# Stepwise mutation of a nanobody against a DUF4435 domain-containing protein

Target, a DUF4435 domain-containing protein from Pseudomonadota: MLLVEGQDDAHSIIALCEAHDLADGLFSFFVCDSVSKALAKLDFLISDAEPRTAVGIVVDADEAGTAARWDAIRSKPEIRRHYSLPPAPDAEGTIVPGTDVLPALGVWLMPDNVNPGMLEDFLLHLAPPDGIAAARDTVAGVRGQPWAPFRDVHHSKAVIHTWLAWQDEPGKPLGQSITSHALRPHTPIALSFTDWLKRLFNA

Starting nanobody: QVQLAESGGGLVQPGGSLRLSCSASGGWFSLYAMGWYRQAPGKQRELVASIAAFKPDKTNYADSVKGRFTISRDNVEKRVYLEMNNLKPEDTAVYYCNAKKGDDSYWGQGTQVTVSS

Here is the predicted structure of the unmutated complex.
Amino acid sequence: MLLVEGQDDAHSIIALCEAHDLADGLFSFFVCDSVSKALAKLDFLISDAEPRTAVGIVVDADEAGTAARWDAIRSKPEIRRHYSLPPAPDAEGTIVPGTDVLPALGVWLMPDNVNPGMLEDFLLHLAPPDGIAAARDTVAGVRGQPWAPFRDVHHSKAVIHTWLAWQDEPGKPLGQSITSHALRPHTPIALSFTDWLKRLFNA
Amino acid sequence: QVQLAESGGGLVQPGGSLRLSCSASGGWFSLYAMGWYRQAPGKQRELVASIAAFKPDKTNYADSVKGRFTISRDNVEKRVYLEMNNLKPEDTAVYYCNAKKGDDSYWGQGTQVTVSS
């Protein structure tokens, strides 16, 4: 089972899995709606009577960064009790082996296990750097205008949707944009992410 | 696109039980909200039960079947089920499996359920 924060995470991850020929049924999603709920669901799945070979979690590092998010994960009672997580996340995605009674545990901190940010920062790596730079300049150019009221926390969302507005069939959802290759699924970060999924779920 | 195949229909006496199954192929099953619809002769197709794509505990039922029917899904085997208990003559219809992804809707060919003495 793979725990994610939102439906955009699930749709984007599925589109990448399709592009990289991962078998459907390799794992199931659970959309948790928040980081707090994702960690609570993880503790439940670790202690659940139903056996699982692997459990993964994908959450944003956010502005506080990967070190703070990693420490929050490592400090969870069931995780601390049953697993020996490394002192820092693996840049290629973390996998801690399971036992006869415990699942293998996978952690991916969006965007890249190293830098602060969110899903949209991961997705910006799937577009040409010059196109993204132009989108960033455009967003910066309208910031503060009364007709551009997007909040600072939504900056990366504003950038990626500006880039997508310039693509064929503007306004496609993020998952469909990966499928159409407006967001390119075979970039190094996307390959690293799906390799982590394959290693975690034994593809 | 996703392809759907229903099974488990048949003739049953009032008060009896049936279990419908729908198998899915040709897509990521986890993407689809799944549902069962039914259509009696001369009537419009109506929703019987639905189950969410990413929250399999989020179910919805028509008032006429609440407490008698149960929808469930198996994302590993790519199946959705309808457990029908305490069947009544008014449950007689063709039952259709449905899968939804965004605005797209996909249908099976249907399975006949007949509740008769």
């Amino acid at each position: 089972m793979l725990l994610v924060e939102g439906q955009d995470d699930a749709h984007s991850i599925i589109a990448l899995c399709e592009a990289h020929d991962l078998a459907d049924g390799l794992f199931s999603f659970f959309v948790c709606d928040s980081v707090s709920k994702a960690l609570a669901k993880l503790d439940f799945l670790i202690s659940d009577a139903e056996p699982r070979t692997a459990v993964g979690i994908v959450v944003d590092a956010d502005e506080a960064g990967t070190a703070a998010r990693w420490d929050a994960i490592r400090s969870k009672p069931e995780i601390r009790r049953h697993y020996s997580l490394p002192p820092a996340p693996d840049a290629e995605g973390t996998i801690v082996p399971g036992t006869d009674v415990l699942p293998a545990l996978g952690v991916w901190l969006m965007p890249d296990n190293v830098n602060p940010g969110m899903l949209e920062d991961f997705l910006l790596h799937l577009a040409p750097p010059d196109g993204i730079a132009a989108a960033r300049d455009t967003v910066a150019g309208v910031r503060g205008q009364p007709w551009a009221p997007f909040r600072d926390v939504h900056h990366s969302k504003a950038v990626i949707h500006t880039w997508l507005a310039w693509q064929d069939e503007p306004g496609k959802p993020l998952g469909q944009s990966i499928t159409s290759h407006a967001l390119r699924p075979h970039t190094p970060i996307a390959l690293s992410f799906t390799d982590w999924l394959k290693r975690l779920f034994n593809a | 696109q996703v392809q759907l195949a229903e099974s488990g229909g048949g003739l049953v006496q009032p008060g009896g039980s049936l279990r419908l199954s729908c198998s899915a192929s040709g897509g990521w099953f986890s993407l689809y909200a799944m549902g069962w619809y039914r259509q009696a002769p001369g009537k419009q197709r109506e929703l019987v039960a639905s189950i969410a794509a990413f929250k399999p505990d989020k179910t919805n039922y028509a008032d006429s079947v609440k407490g008698r029917f149960t929808i469930s899904r198996d994302n590993v085997e790519k199946r959705v089920y309808l457990e029908m208990n305490n069947l009544k003559p008014e449950d007689t219809a063709v039952y259709y499996c449905n899968a939804k992804k965004g605005d797209d809707s996909y249908w099976g060919q249907g399975t006949q359920v007949t509740v008769s003495s």

The site comprised a helical face of the target (Q7, A10, H11, I14, C17, E18), a loop (L22 to F27), a strand (S28 to V31) and the nearby D33. The nanobody met it with W28 and L31 of CDR1, F54 and K55 of CDR2, and framework residues N75 and K78, the last forming a salt bridge with target D24. Numbering is sequential along each chain and follows no antibody scheme.

All structures and effects were computed, and none was confirmed by experiment. Each step mutated the nanobody and compared the variant with the incumbent, the best design up to that point.

Step 1. The L31V variant was expected to bind about as tightly as the incumbent, which was retained. Binder L31 had rested against target I14, and valine is a shorter hydrophobic residue. The variant's pose was uncertain, so it was unclear whether that contact survived.

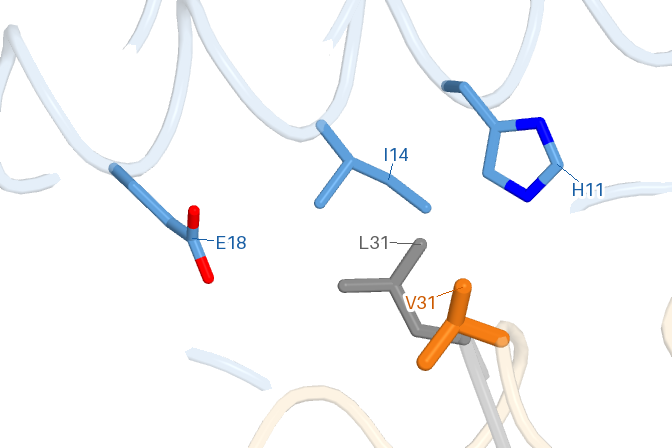
L31V near target H11, I14 and E18, with the old side chain in gray, the new one in orange and target residues in blue. Dashes in these pictures mark polar contacts in a single prediction; a bond that most other predictions lack is treated as absent in the text.

Step 2. F54D was evaluated and predicted to bind more weakly than the incumbent. The ring of binder F54 had lain between helix and strand, against target Q7, A10, H11, I14, F29 and V31. No reliable pose emerged, but a small, charged side chain is probably a poor match for this largely nonpolar pocket.

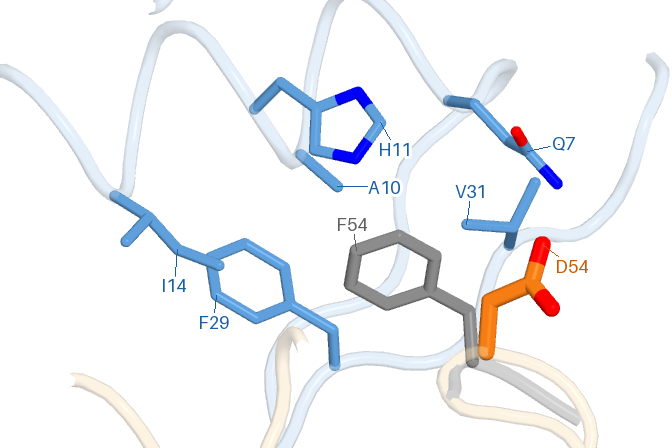
F54D, laid onto the earlier design's pose, with target Q7, A10, H11, I14, F29 and V31.

Step 3. In terms of predicted binding, F29S was a step backward. Binder F29, in CDR1, had only grazed target D24, and the variant could not be placed with confidence. So little contact does not explain the loss, although a hydrophobic residue here may support the loop in a way that serine cannot.

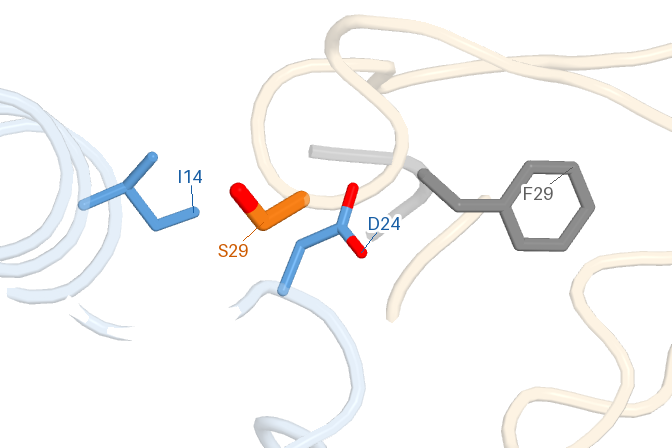
Binder F29S, laid onto the earlier design's pose, near target I14 and D24.

Step 4. One would have expected the F54L variant to bind more weakly than the incumbent. Its pose was unresolved. Leucine preserved the hydrophobic character of binder F54, which suggested that the pocket also called for the size or flat shape of the ring.

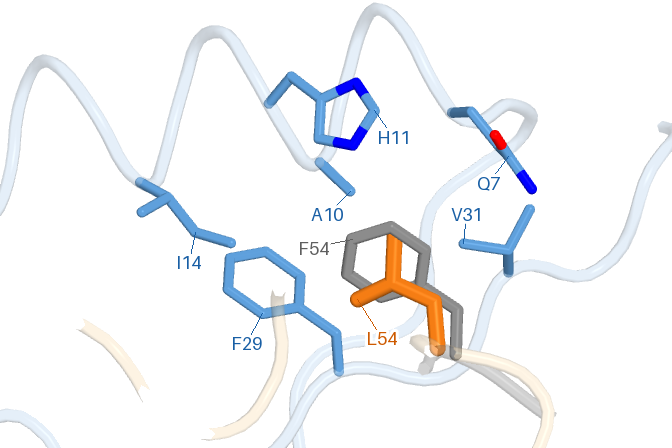
F54L among target Q7, A10, H11, I14, F29 and V31.

Step 5. Evaluation of W28G predicted weaker binding. Binder W28 had spanned the target's helix and loop, touching I14, C17, E18, A23 and D24. The variant had no dependable pose, but glycine would be expected to give up that broad contact and loosen CDR1.

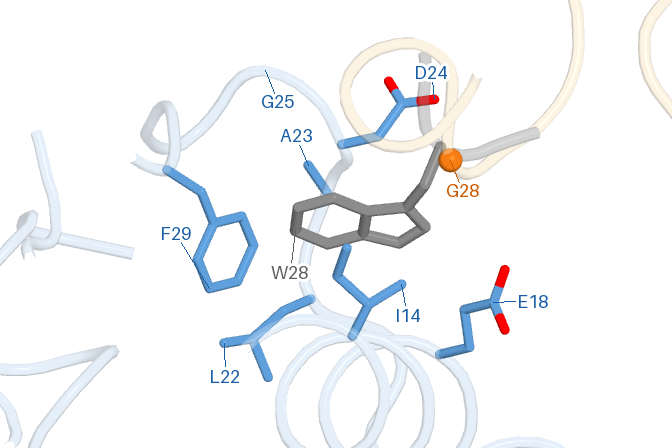
W28G, laid onto the earlier design's pose, near target I14, E18, A23 and D24.

Step 6. For modelled binding, F54Y was a setback relative to the incumbent. Tyrosine kept the ring of binder F54 and added only a hydroxyl, yet its placement was uncertain. The pocket may have lacked the room or the hydrogen-bond partner for that group.

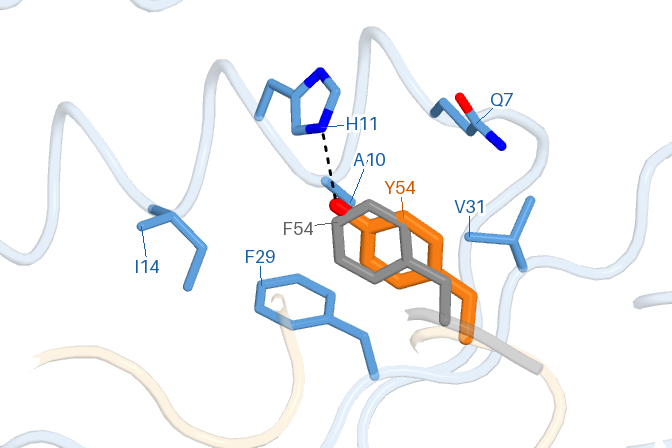
F54Y with target Q7, A10, H11, I14, F29 and V31.

Step 7. The K55G variant was expected to hold the target less tightly. Binder K55 had leaned on target V31 and formed a salt bridge with target D33. No trustworthy pose was obtained, but glycine has neither the chain nor the charge for those interactions.

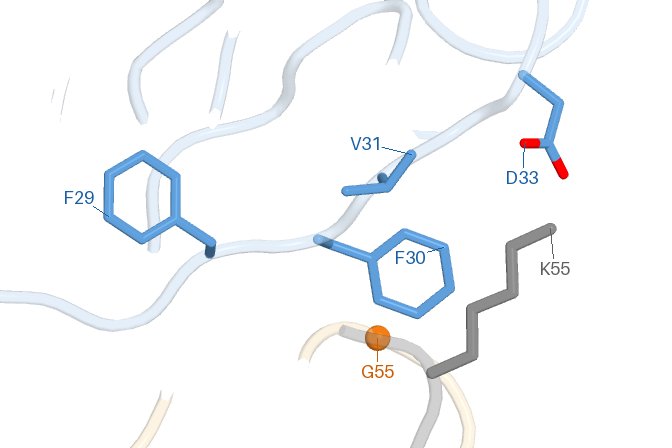
K55G beside target F30, V31 and D33.

Step 8. F54T, when evaluated, was predicted to bind more weakly than the incumbent, and its pose was doubtful. Short and partly polar, threonine presumably left much of the pocket empty. With aspartate, leucine and tyrosine also disfavored, the pocket appeared selective for phenylalanine.

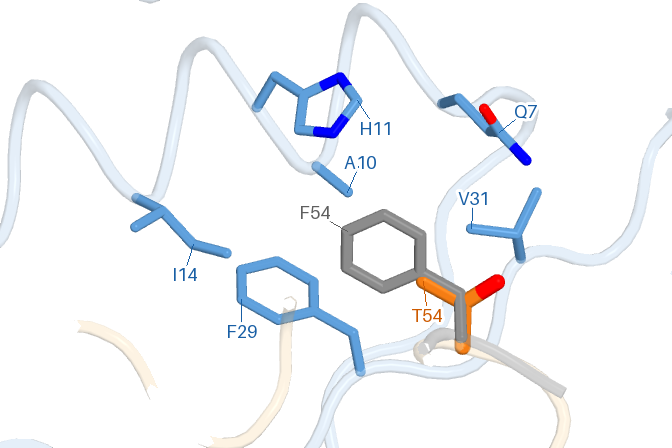
F54T, laid onto the earlier design's pose, among target Q7, A10, H11, I14, F29 and V31.

Step 9. In terms of predicted binding, K55R was an improvement, and it became the incumbent. Binder R55 kept the salt bridge with target D33 and lay against target F30, whereas lysine had touched V31. Arginine's longer reach and flat, charged tip probably let it engage the aromatic residue and the acid together.

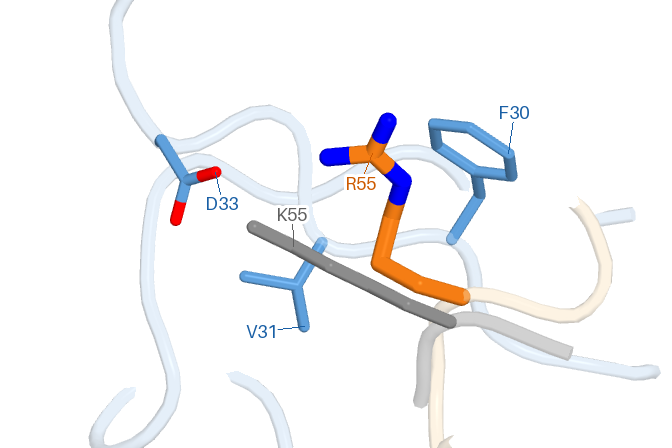
K55R with target F30, V31 and D33.

Step 10. The G27F variant was expected to bind more weakly than the incumbent. At this CDR1 position, both glycine and phenylalanine made only marginal contact with target D24. The ring thus found nothing to pack against, and it may have restricted a backbone that benefited from glycine's flexibility.

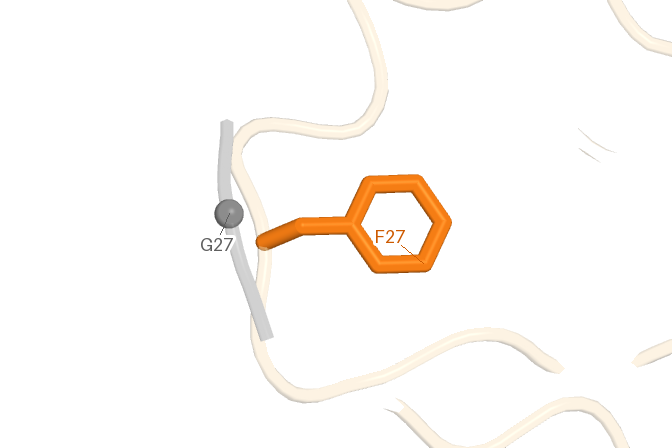
G27F, with no target residue close enough to be drawn.

Step 11. S30T was evaluated and gave weaker predicted binding. Binder S30 had brushed target F29, while threonine instead brushed target I14, D24 and F27, with no firm contact. Its branched side chain may have nudged CDR1 into a less favorable position.

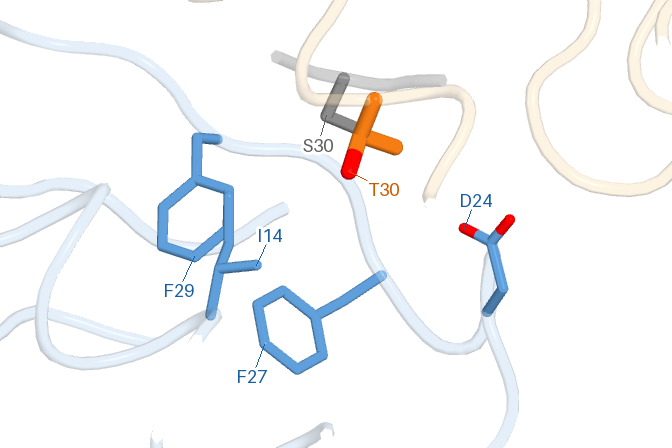
S30T near target I14, D24, F27 and F29.

Step 12. In predicted binding, L31V, now alongside R55, was neither a gain nor a loss, and it was not carried forward. Valine only skimmed target H11 and I14, where leucine had packed against I14. Elsewhere, binder W28 gained contact with target F27 and F29, and binder S30 with target F29, while the backbone of binder F29 lost a hydrogen bond to target D24. These changes may have offset one another.

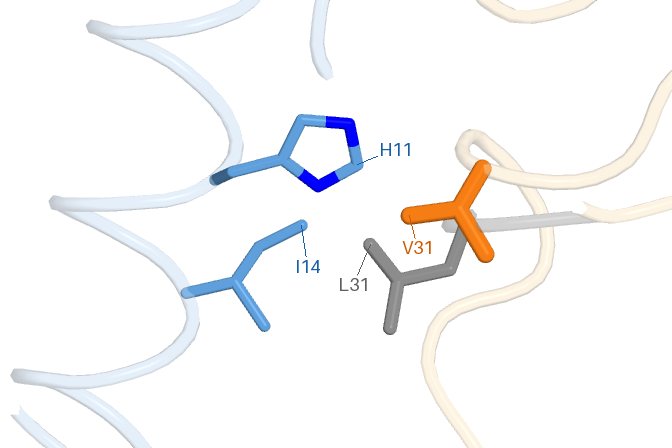
L31V beside target H11 and I14.

Step 13. The F29L variant was expected to bind far more tightly, and it replaced the incumbent. Binder L29 itself made no steady contact with the target. The backbone hydrogen bond to target D24 passed from binder position 29 to G27, and binder W28 gained packing against target F27 and F29. The benefit therefore seemed indirect: leucine may have let CDR1 settle more closely while retaining the hydrophobic support that serine lacked.

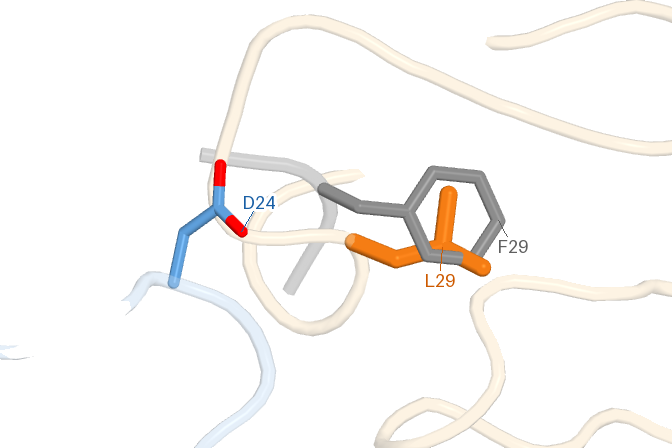
Binder F29L near target D24.

Step 14. S30D was evaluated, predicted to bind more strongly, and carried forward. Like the incumbent's serine, binder D30 packed against target F29 and hydrogen-bonded to its backbone. Binder W28 lost contact with target E18 and A23, as did binder N75 with target S28, so the contacts did not account for the gain. Aspartate, which lacks threonine's branch next to the backbone, may have been a better hydrogen-bond acceptor than serine.

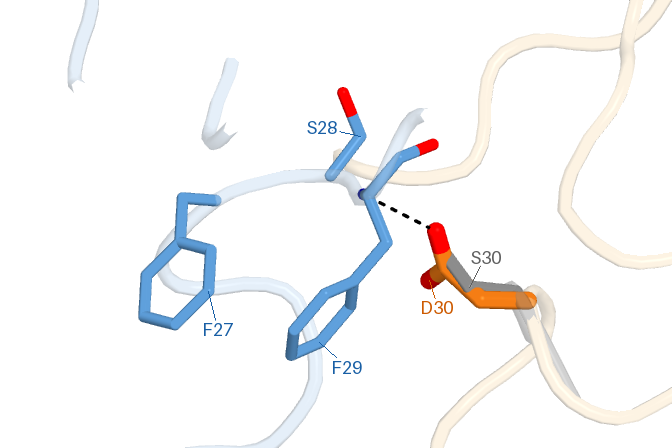
S30D with target F27, S28 and F29.

Step 15. In terms of modelled binding, R55W was a large step backward. Tryptophan packed against target Q7, V31 and D33 and formed hydrogen bonds with D33 and the V31 backbone. However, the salt bridge with D33 disappeared, and neither position 55 nor binder D57 still packed against target F30. The new contacts apparently could not replace the charge pair and that packing.

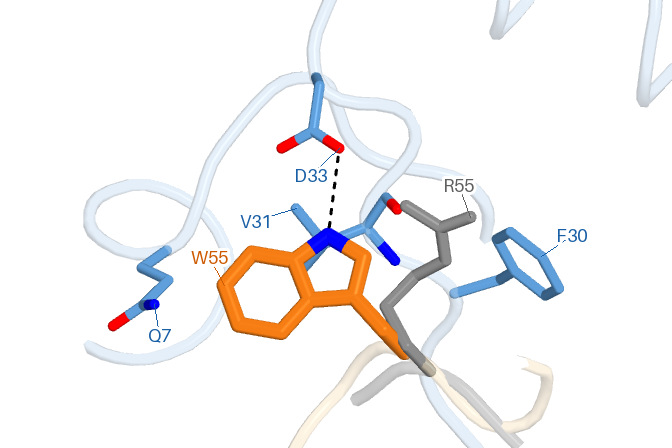
R55W among target Q7, F30, V31 and D33.

Step 16. The R55T variant was expected to bind more weakly than the incumbent. Threonine made only faint contact with target F30 and V31 and had no salt bridge with D33. Together with the glycine and tryptophan results, this pointed to a need for a long, positively charged side chain.

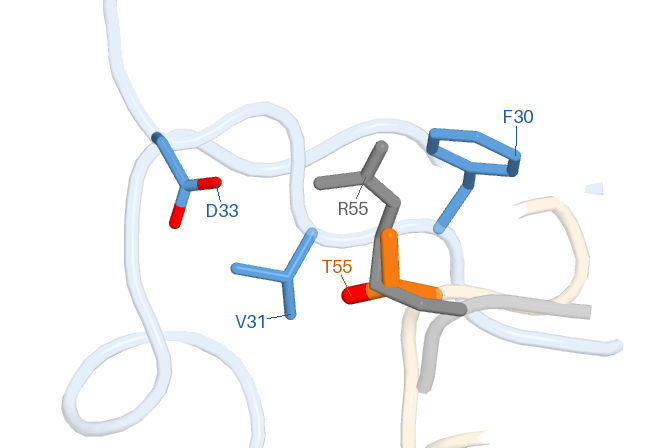
R55T near target F30, V31 and D33.

The best design carried K55R, F29L and S30D. It was predicted to bind far more strongly than the starting nanobody, through a confidently modelled interface.

Final nanobody: QVQLAESGGGLVQPGGSLRLSCSASGGWLDLYAMGWYRQAPGKQRELVASIAAFRPDKTNYADSVKGRFTISRDNVEKRVYLEMNNLKPEDTAVYYCNAKKGDDSYWGQGTQVTVSS

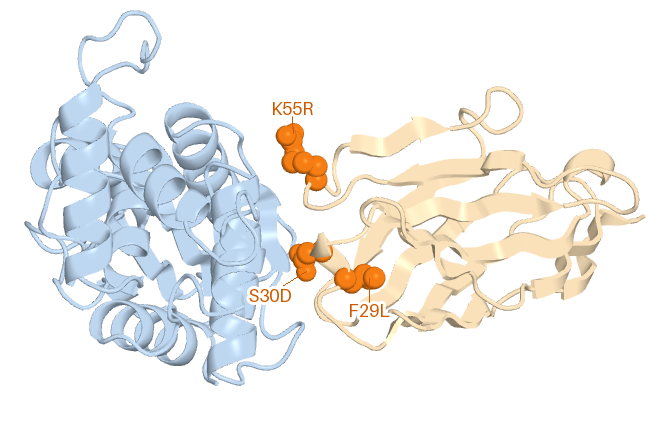
The final complex, with the target in pale blue, the binder in pale orange and the side chains that differ from the start as orange spheres.

For this target, the predictions favored two aromatic anchors on the binder. F54 filled the pocket between helix and strand and formed a backbone hydrogen bond with target V31, while W28 covered target I14, C17, D24, F27 and F29. Arginine was preferred at binder position 55, where it paired with target D33 and joined binder P56 and D57 against target F30. The framework added V76 against target F27 and the K78 salt bridge to target D24, although neither position was varied.

Within the binder's CDR1, the predictions favored glycine at 27, whose backbone bonded to target D24, leucine at 29, probably for loop shape, and aspartate at 30, facing the backbone of target F29. Position 31 accepted leucine or valine. They argued against every tested replacement of F54, removal of the W28 side chain, loss of the positive charge at 55, phenylalanine at 27, serine at 29 and threonine at 30.